Client: Which surface of the target does this nanobody cover?

Consultant: It covers a helical stretch, neighbouring strands and nearby loops of the bacterial IS66 family insertion sequence element accessory protein TnpB. The structures and binding effects, however believable, are computed rather than measured.

Client: Here is the target: MIQSGKVYLVVGVTDMRKSIDGLSLIVAETLEMDPFSEAWFIFCNRNRDKLKILFWDTNGFWLYYRRLEKGTFKWPTPNIDVSA

And the starting binder: QVQLQESGGGLVQPGGSLRLSCAASGFTISGKLLYWVRQAPEKGLEWVSTINHLGGKTYYKESVKGRFTVSRDNAKNTLYLQMNSLKPEDAAQYYCATLMEEEEFKQTLYRGQGTQVTVSS

Modelled complex:
């Protein structure tokens, strides 16, 4: 995983079936942040065994995907704010 | 050939209004999310507004909420941005845009040439 800017953990559960468009709208609507900021936005599913990372690279959106074979990601609850 | 053509920019005084248009050709905007983005000198691309496939859901950057209204006319293959109560910080080149798939895990933002909005007192 290559980090080139700020990283944000998106609090709560995200439906991993969402496309790049759907995830960018979560950034815009729920986080009230600019999806084109070149920051990395990291989303986690209900079971906490899947991550997606959305970022804008000056020309397009990338979507990285990681799945755990064992265990779960430790993920913030709704009352924890991760900001830069 | 796929094209997006923005128009309707110009010079206005603070508090003024402009209506931007974006005509698409070579593809149908039906079924696509459409974006308005803007770029000021020495700044990166900034998200302004998004409208869903049918126009029933609209989304706005907080600083433009209540002042800007995005709409679409799928029959005319055209996207619009009504900008009211314009402020100097709204001055930028405005682009309409859509995501087009380039690779399995990447979508490229396809945009037109843009239209300039200038706000001066």
């Amino acid at each position: 995983m290559i980090q080139s800017g700020k990283v944000y953990l998106v609090v709560g559960v995200t439906d991993m079936r969402k496309s790049i468009d759907g995830l960018s709208l979560i950034v815009a609507e729920t986080l009230e942040m600019d999806p084109f900021s070149e920051a990395w936005f990291i989303f986690c599913n209900r079971n906490r065994d899947k991550l997606k990372i959305l970022f804008w690279d000056t020309n397009g959106f990338w979507l990285y995907y990681r799945r755990l074979e064992k265990g779960t990601f430790k993920w913030p609850t709704p009352n924890i704010d991760v900001s830069a | 050939q796929v094209q997006l053509q923005e128009s309707g920019g110009g010079l206005v005084q603070p508090g003024g209004s402009l209506r931007l248009s974006c005509a698409a050709s070579g593809f149908t905007i039906s079924g696509k999310l459409l974006y308005w983005v803007r770029q000021a000198p020495e700044k990166g691309l900034e998200w302004v507004s998004t409208i869903n496939h049918l126009g029933g859901k609209t989304y706005y950057k907080e600083s433009v909420k209540g002042r800007f209204t995005v709409s679409r006319d799928n029959a005319k293959n055209t996207l619009y941005l009504q900008m009211n109560s314009l402020k100097p910080e709204d001055a930028a080149q405005y682009y309409c845009a859509t995501l087009m798939e380039e690779e399995e895990f990447k979508q490229t933002l396809y945009r037109g040439q843009g239209t300039q909005v200038t706000v001066s007192s």

Numbering is sequential along each chain, with no antibody scheme. What happens to affinity with Q107H and T108E in the binder's CDR3?

Consultant: The starting binder has no reliable placement, so Gln107 and Thr108 have no assignable partners. Predicted affinity holds steady. The mutant is equally unsettled, and the start remains our template, the design on which replacements are made.

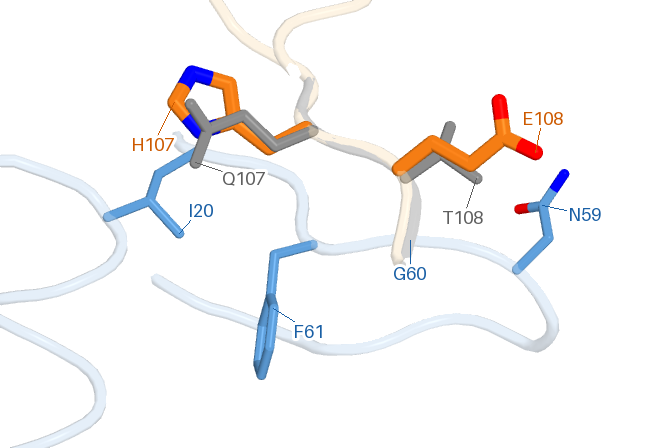
Q107H and T108E near target Ile20, Asn59, Gly60 and Phe61, with old side chains gray, new ones orange and target residues blue. Throughout, dashed lines are the polar contacts of just the one model drawn; the text counts only contacts that most of the models share.

Client: Evaluate Y35K, in CDR1.

Consultant: Tyr35 has no defined contacts either. Predicted affinity increases. The binder now settles with Lys35 forming a salt bridge to target Asp21, which may help anchor it. Y35K enters the template.

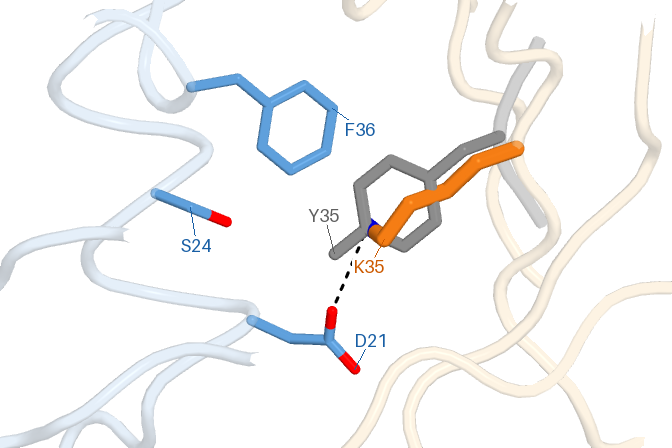
Y35K beside target Asp21, Ser24 and Phe36.

Client: Suppose someone swaps in L109R. Is that an upgrade?

Consultant: Leu109, in CDR3, rests against target Trp56 and shares a backbone hydrogen bond with Asn59. No, it is a large predicted downgrade. The binder loses its defined position, perhaps because a long, charged side chain suits that aromatic surface poorly.

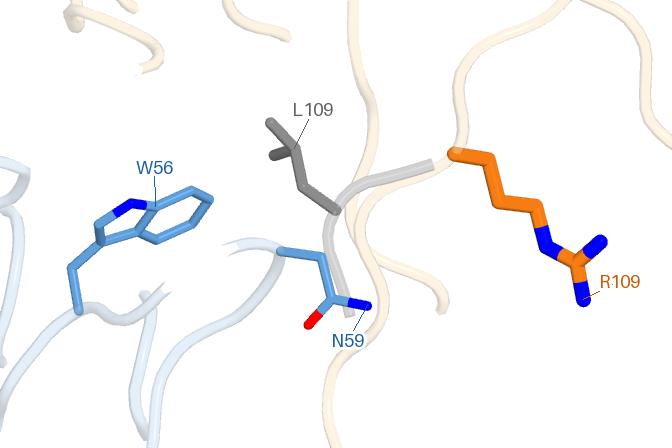
L109R overlaid on the template's pose, with target Trp56 and Asn59.

Client: Identify the impact of L99Y.

Consultant: Leu99, also in CDR3, touches target Ile20, Asp21 and Phe61. Modelled binding strength decreases sharply. No dependable arrangement emerges; tyrosine may be too bulky for the space between helix and strand.

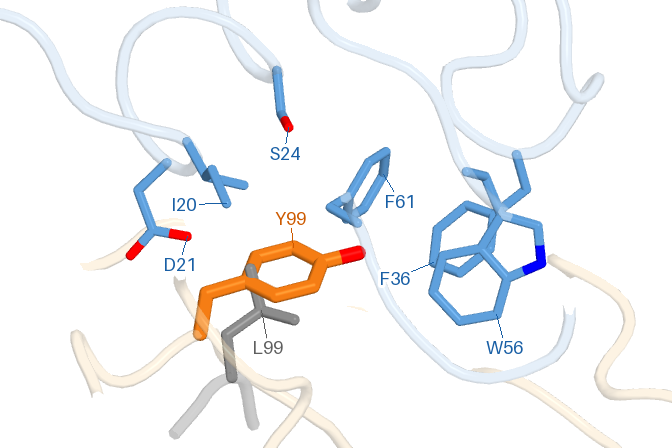
L99Y among target Ile20, Asp21, Phe36, Trp56 and Phe61.

Client: Would I regret ordering Y59V, T108I and L109I together?

Consultant: Tyr59, in CDR2, lies against target Leu25 and Glu29, Thr108 grazes Asn59 and Gly60, and Leu109 meets Trp56. Probably; predicted binding gets worse. Placement becomes uncertain, and no single replacement can be blamed.

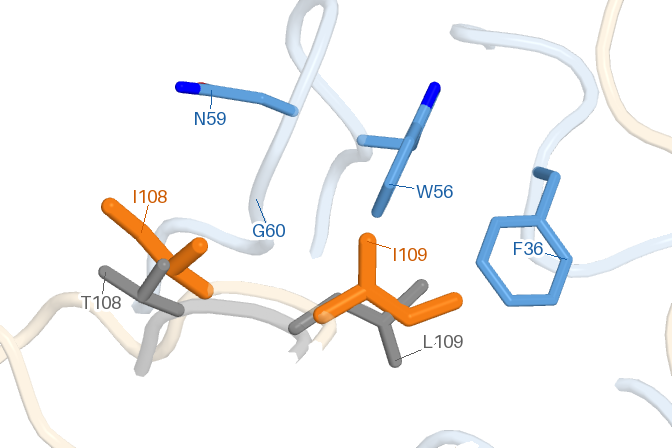
L109I and T108I near target Phe36, Trp56, Asn59 and Gly60.

Client: What happens to affinity with L109Q?

Consultant: Leu109 contacts target Trp56 and Asn59. Computed affinity falls steeply, and the binder has no clear seat. Glutamine is uncharged, so losing leucine's hydrophobic fit could explain both this and the arginine result.

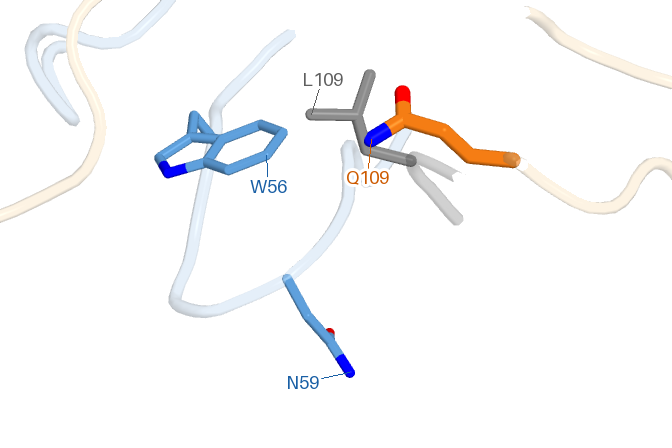
L109Q overlaid on the template's pose, with target Trp56 and Asn59.

Client: Evaluate K35Y, F105T and Q107H together.

Consultant: Lys35 pairs with target Asp21. Phe105 and Gln107 form backbone hydrogen bonds with target Leu63 and Phe61 respectively, and Gln107 also touches Ile20. Predicted affinity decreases. With no trustworthy structure, the contacts cannot single out a cause.

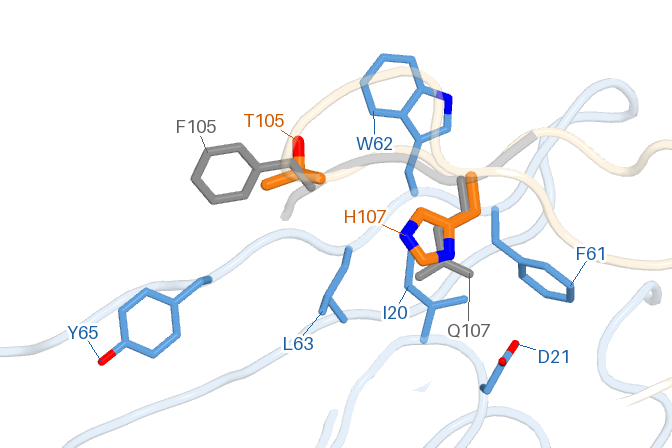
Q107H and F105T near target Ile20, Phe61, Trp62 and Leu63.

Client: Would E101D, E104F and L109I be an upgrade?

Consultant: Glu101 and Glu104, in CDR3, have no lasting partners, whereas Leu109 leans on target Trp56. No, a large downgrade is predicted, with no settled placement. Isoleucine branches closer to the backbone and may fit poorly, though it is not tested alone.

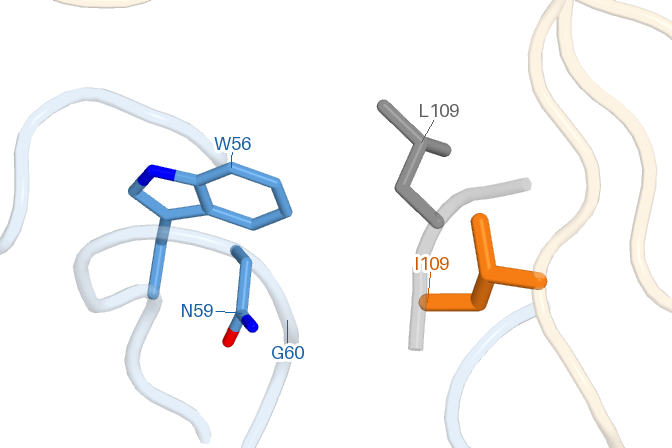
L109I overlaid on the template's pose, with target Trp56, Asn59 and Gly60.

Client: What impact does K106Y have?

Consultant: Lys106, in CDR3, lies along target Trp62. Modelled binding strength increases. Tyr106 contacts target Asp57, Gly60, Phe61 and Trp62, and hydrogen-bonds to Asp57, Asn59 and the Gly60 backbone. The ring probably covers this patch more fully. In the framework, binder Trp47 gains a backbone hydrogen bond with target Asp34, although binder Glu46 brings a like charge near that aspartate. K106Y joins the template.

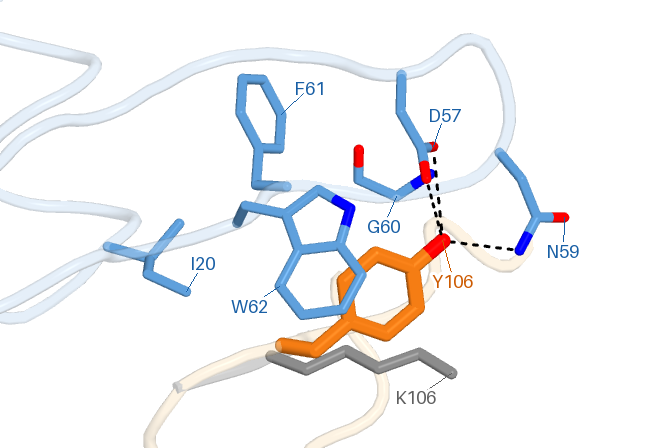
K106Y with target Asp57, Asn59, Gly60, Phe61 and Trp62.

Client: Would I regret ordering the reversal, K35Y?

Consultant: Lys35 still has its salt bridge to target Asp21. Not really; predicted binding is about unchanged. Tyr35 hydrogen-bonds to target Asp21 and Ser24 and touches Phe36, while binder Leu33 reaches target Leu25. With Tyr106 present, these contacts apparently substitute for the charge pair. The template keeps Lys35.

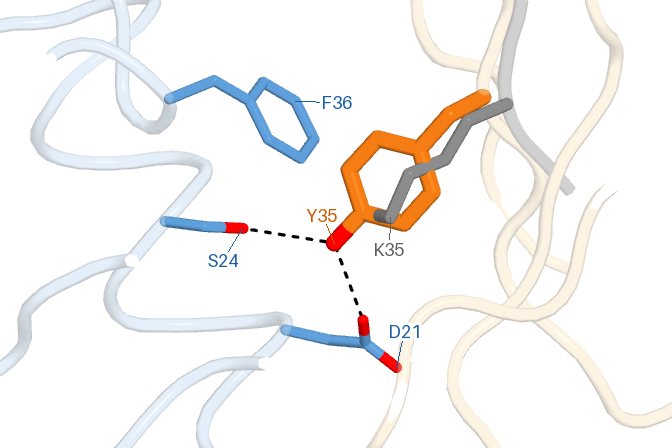
K35Y beside target Asp21, Ser24 and Phe36.

Client: What happens when K32R, L33Y and Q107Y are introduced?

Consultant: In CDR1, Lys32 has no persistent partner and Leu33 touches target Asp21; Gln107 meets target Ile20 and the Phe61 backbone. Predicted affinity rises. Arg32 remains unengaged, while both tyrosines keep the old contacts, Tyr33 adding target Leu25 and Tyr107 adding Leu63. Binder Phe105 also settles against Leu63, and binder Leu99 leaves Asp21. Broader hydrophobic coverage is a plausible reason, but the credit cannot be divided. All three enter the template.

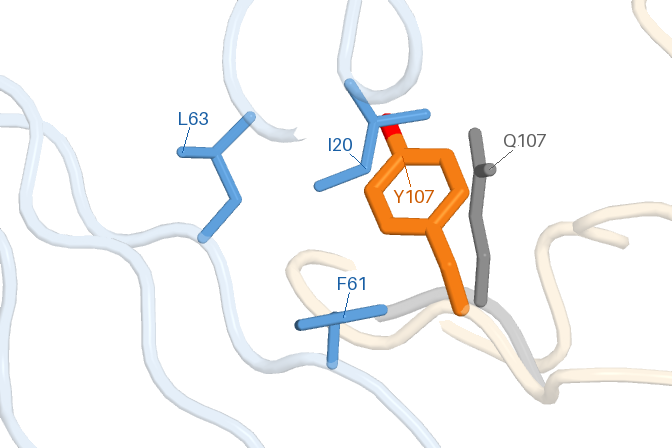
Q107Y with target Ile20, Phe61 and Leu63.

Client: Evaluate F105G with L109M.

Consultant: Phe105 lies against target Leu63 and Tyr64, and Leu109 now touches target Phe36 as well as Trp56. Computed affinity decreases greatly, and the binder cannot be placed reliably. Either the missing ring or methionine's different shape could be responsible.

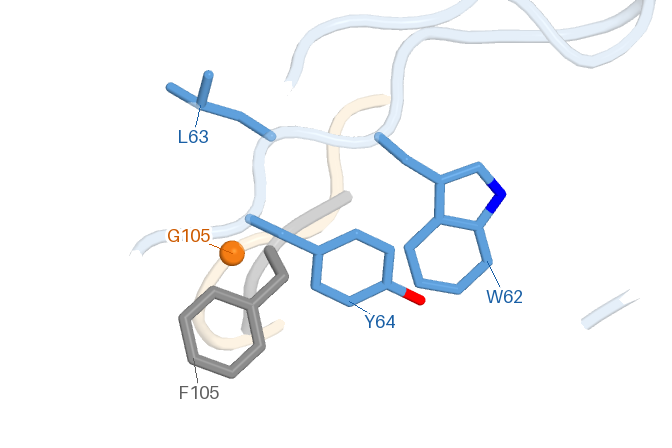
F105G overlaid on the template's pose, with target Trp62, Leu63 and Tyr64.

Client: Suppose we swap in Y33N and F105L. An upgrade?

Consultant: Tyr33 covers target Asp21 and Leu25, and Phe105 covers target Leu63 and Tyr64. No, a large predicted downgrade. Asn33 hydrogen-bonds to Asp21 but misses Leu25, Leu105 keeps Leu63 but misses Tyr64, and binder Tyr107 parts from Leu63. Thinner packing overall may be the cause.

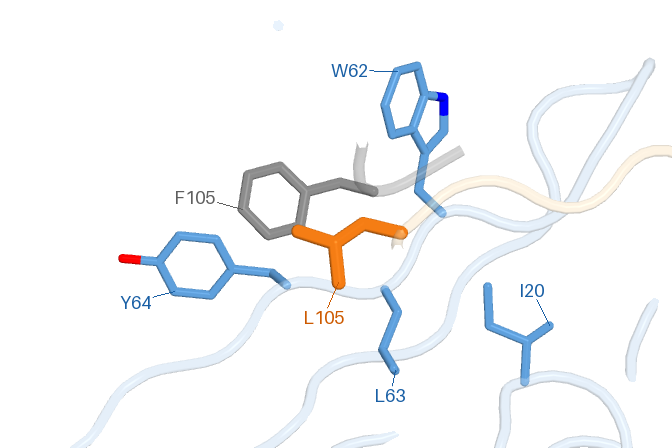
F105L near target Ile20, Trp62, Leu63 and Tyr64.

Client: Identify the impact of Y33W with Y59L.

Consultant: Both tyrosines touch target Leu25, with Tyr33 also against Asp21 and Tyr59 against Glu29. Modelled binding strength decreases greatly. The new side chains keep those partners, so their own contacts don't explain it. Binder Thr50 does lose Leu25, and binder Lys65 its salt bridge to Glu29, suggesting an altered fit along the helix.

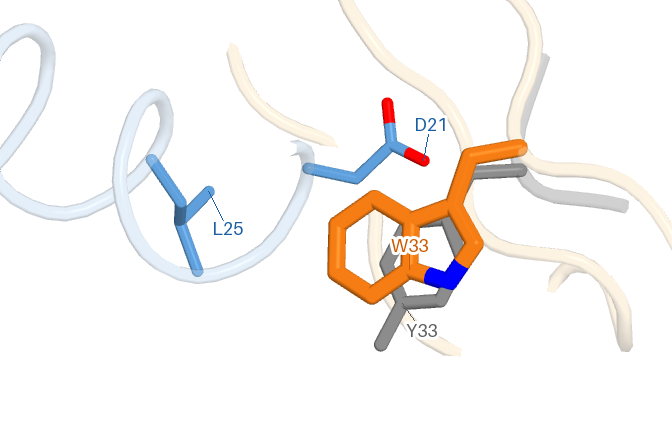
Y33W beside target Asp21 and Leu25.

Client: Is F105G alone something I'd regret ordering?

Consultant: Phe105 touches target Leu63 and Tyr64 and bonds to the Leu63 backbone. Not really; predicted binding is essentially unchanged. Gly105 keeps the backbone bond, so the ring seems dispensable. That points to L109M and Y33N as the likelier problems in the earlier pairs, although leucine at 105 is not tested alone. The template retains Phe105.

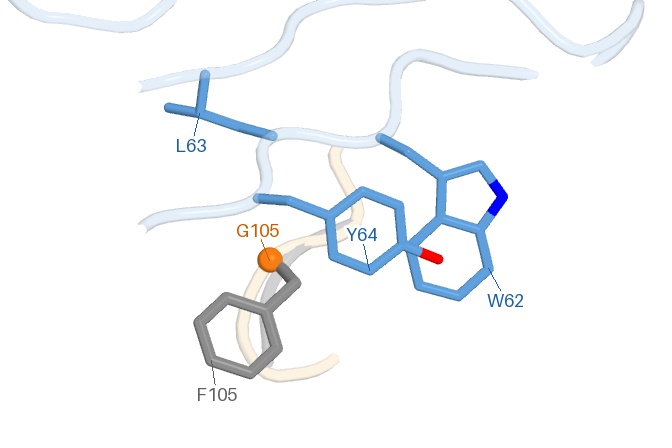
F105G near target Trp62, Leu63 and Tyr64.

Client: What happens to affinity with Y106V and T108K?

Consultant: Tyr106 spans target Asp57, Gly60, Phe61 and Trp62, while Thr108 only brushes Asn59 and Gly60. Predicted affinity falls sharply, with no clear binding arrangement. Valine may be too small to replace the ring, though the lysine could contribute.

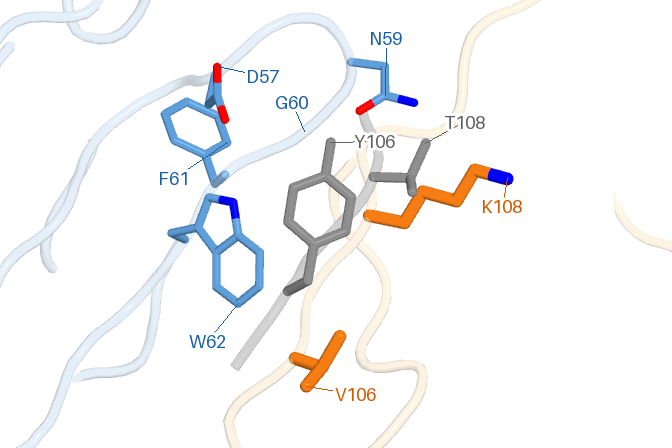
Y106V and T108K with target Asp57, Asn59, Gly60, Phe61 and Trp62.

Client: Evaluate Y106F.

Consultant: Besides its packing, Tyr106 hydrogen-bonds to target Asp57 and the Gly60 backbone. There is no discernible effect on computed affinity. Phe106 loses those bonds but lies against target Asn59, Gly60, Phe61 and Trp62, suggesting that the ring matters more than the hydroxyl. Tyr106 stays.

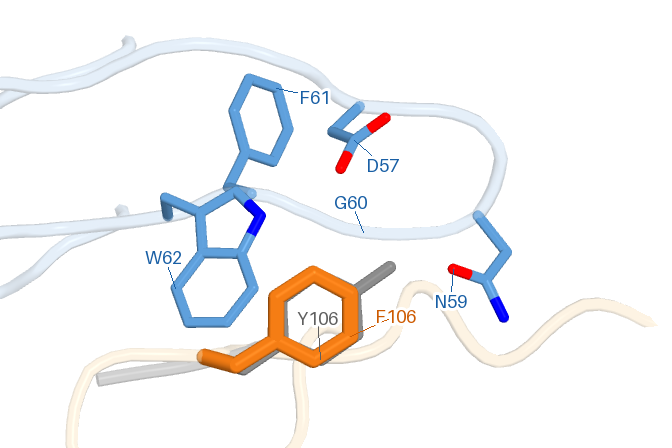
Y106F with target Asp57, Asn59, Gly60, Phe61 and Trp62.

Client: Would Y106L with T108G be an upgrade?

Consultant: Tyr106 reaches from target Asp57 to Trp62, and Thr108 skims Asn59 and Gly60. No, a large downgrade is expected. Leu106 touches only Gly60 and Trp62, and Gly108 holds no contact. The smaller footprint may be to blame, as may a loop loosened by glycine.

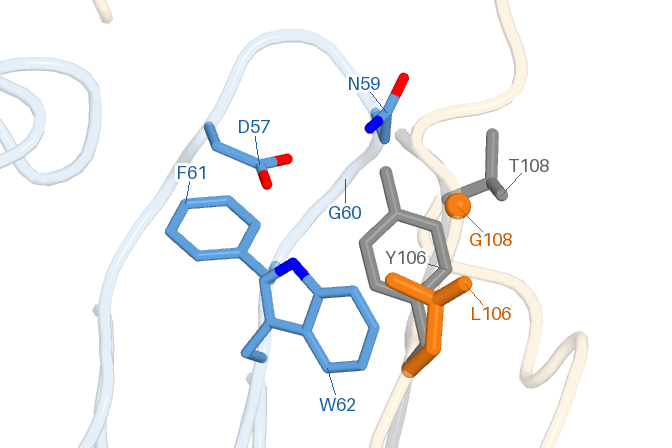
Y106L and T108G with target Asp57, Asn59, Gly60, Phe61 and Trp62.

Client: Identify the impact of K35Y with T108R.

Consultant: Lys35 pairs with target Asp21, and Thr108 lightly touches target Asn59 and Gly60. Predicted binding strength increases. Tyr35 both hydrogen-bonds to Asp21 and rests against it, while Arg108 remains peripheral. A like-charge encounter between binder Glu62 and target Glu32 disappears, but so does the salt bridge from binder Lys65 to target Glu29. These contacts don't clearly explain the gain or assign it to either replacement. Both enter the template.

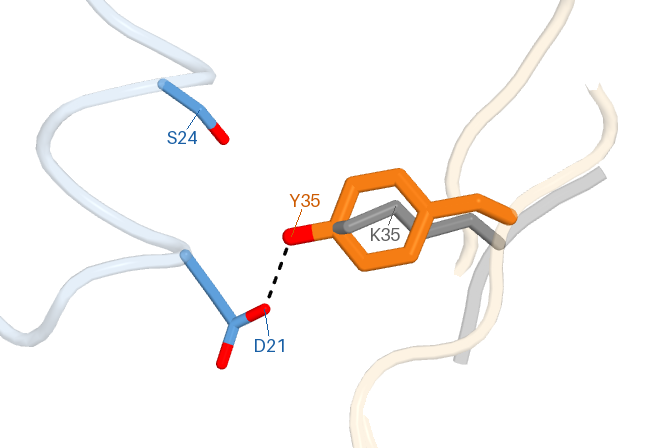
K35Y beside target Asp21 and Ser24.

Client: Which design comes out best overall?

Consultant: That last mutant, which is predicted to bind far better than the start, though its interface is modelled with only moderate confidence. It carries K32R, L33Y, K106Y, Q107Y and T108R, with position 35 back to tyrosine.

Its sequence is: QVQLQESGGGLVQPGGSLRLSCAASGFTISGRYLYWVRQAPEKGLEWVSTINHLGGKTYYKESVKGRFTVSRDNAKNTLYLQMNSLKPEDAAQYYCATLMEEEEFYYRLYRGQGTQVTVSS

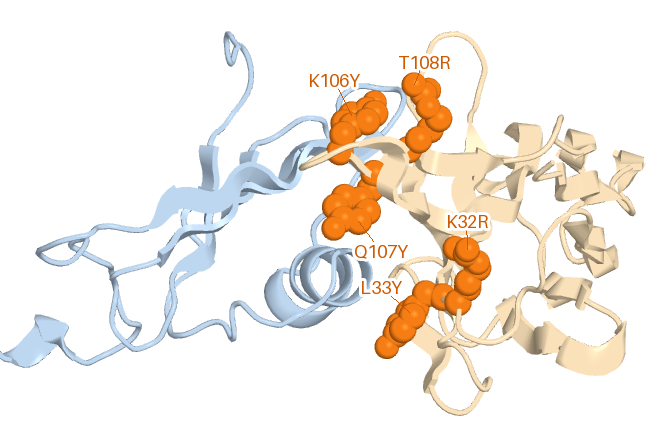
The whole final complex, with the target pale blue, the binder pale orange and side chains that differ from the start as orange spheres.

Client: So what does this target want from a binder?

Consultant: The predictions favor a CDR3 whose backbone pairs with the target's, from binder positions 105, 107 and 109 to target Leu63, Phe61 and Asn59. Position 106 suits an aromatic ring beside target Trp62, whereas 105 can spare its side chain. Leucine is favored at 99, against target Ile20 and Phe61, and at 109, against target Phe36 and Trp56.

Along the target's helix, they favor binder Tyr33 and Tyr59 around Leu25, and a partner for Asp21 at position 35, either lysine or, with Tyr106 present, tyrosine. Binder Tyr33, Tyr107 and Arg108 are supported only in combinations. Framework Val37, Leu45 and Trp47 complete the hydrophobic cover over target Phe36 and Trp56.

Avoid tyrosine at 99 and polar or charged residues at 109, where even isoleucine and methionine appear only in poorer mutants. Be wary, too, of removing the ring at 106 or replacing the tyrosines at 33 and 59.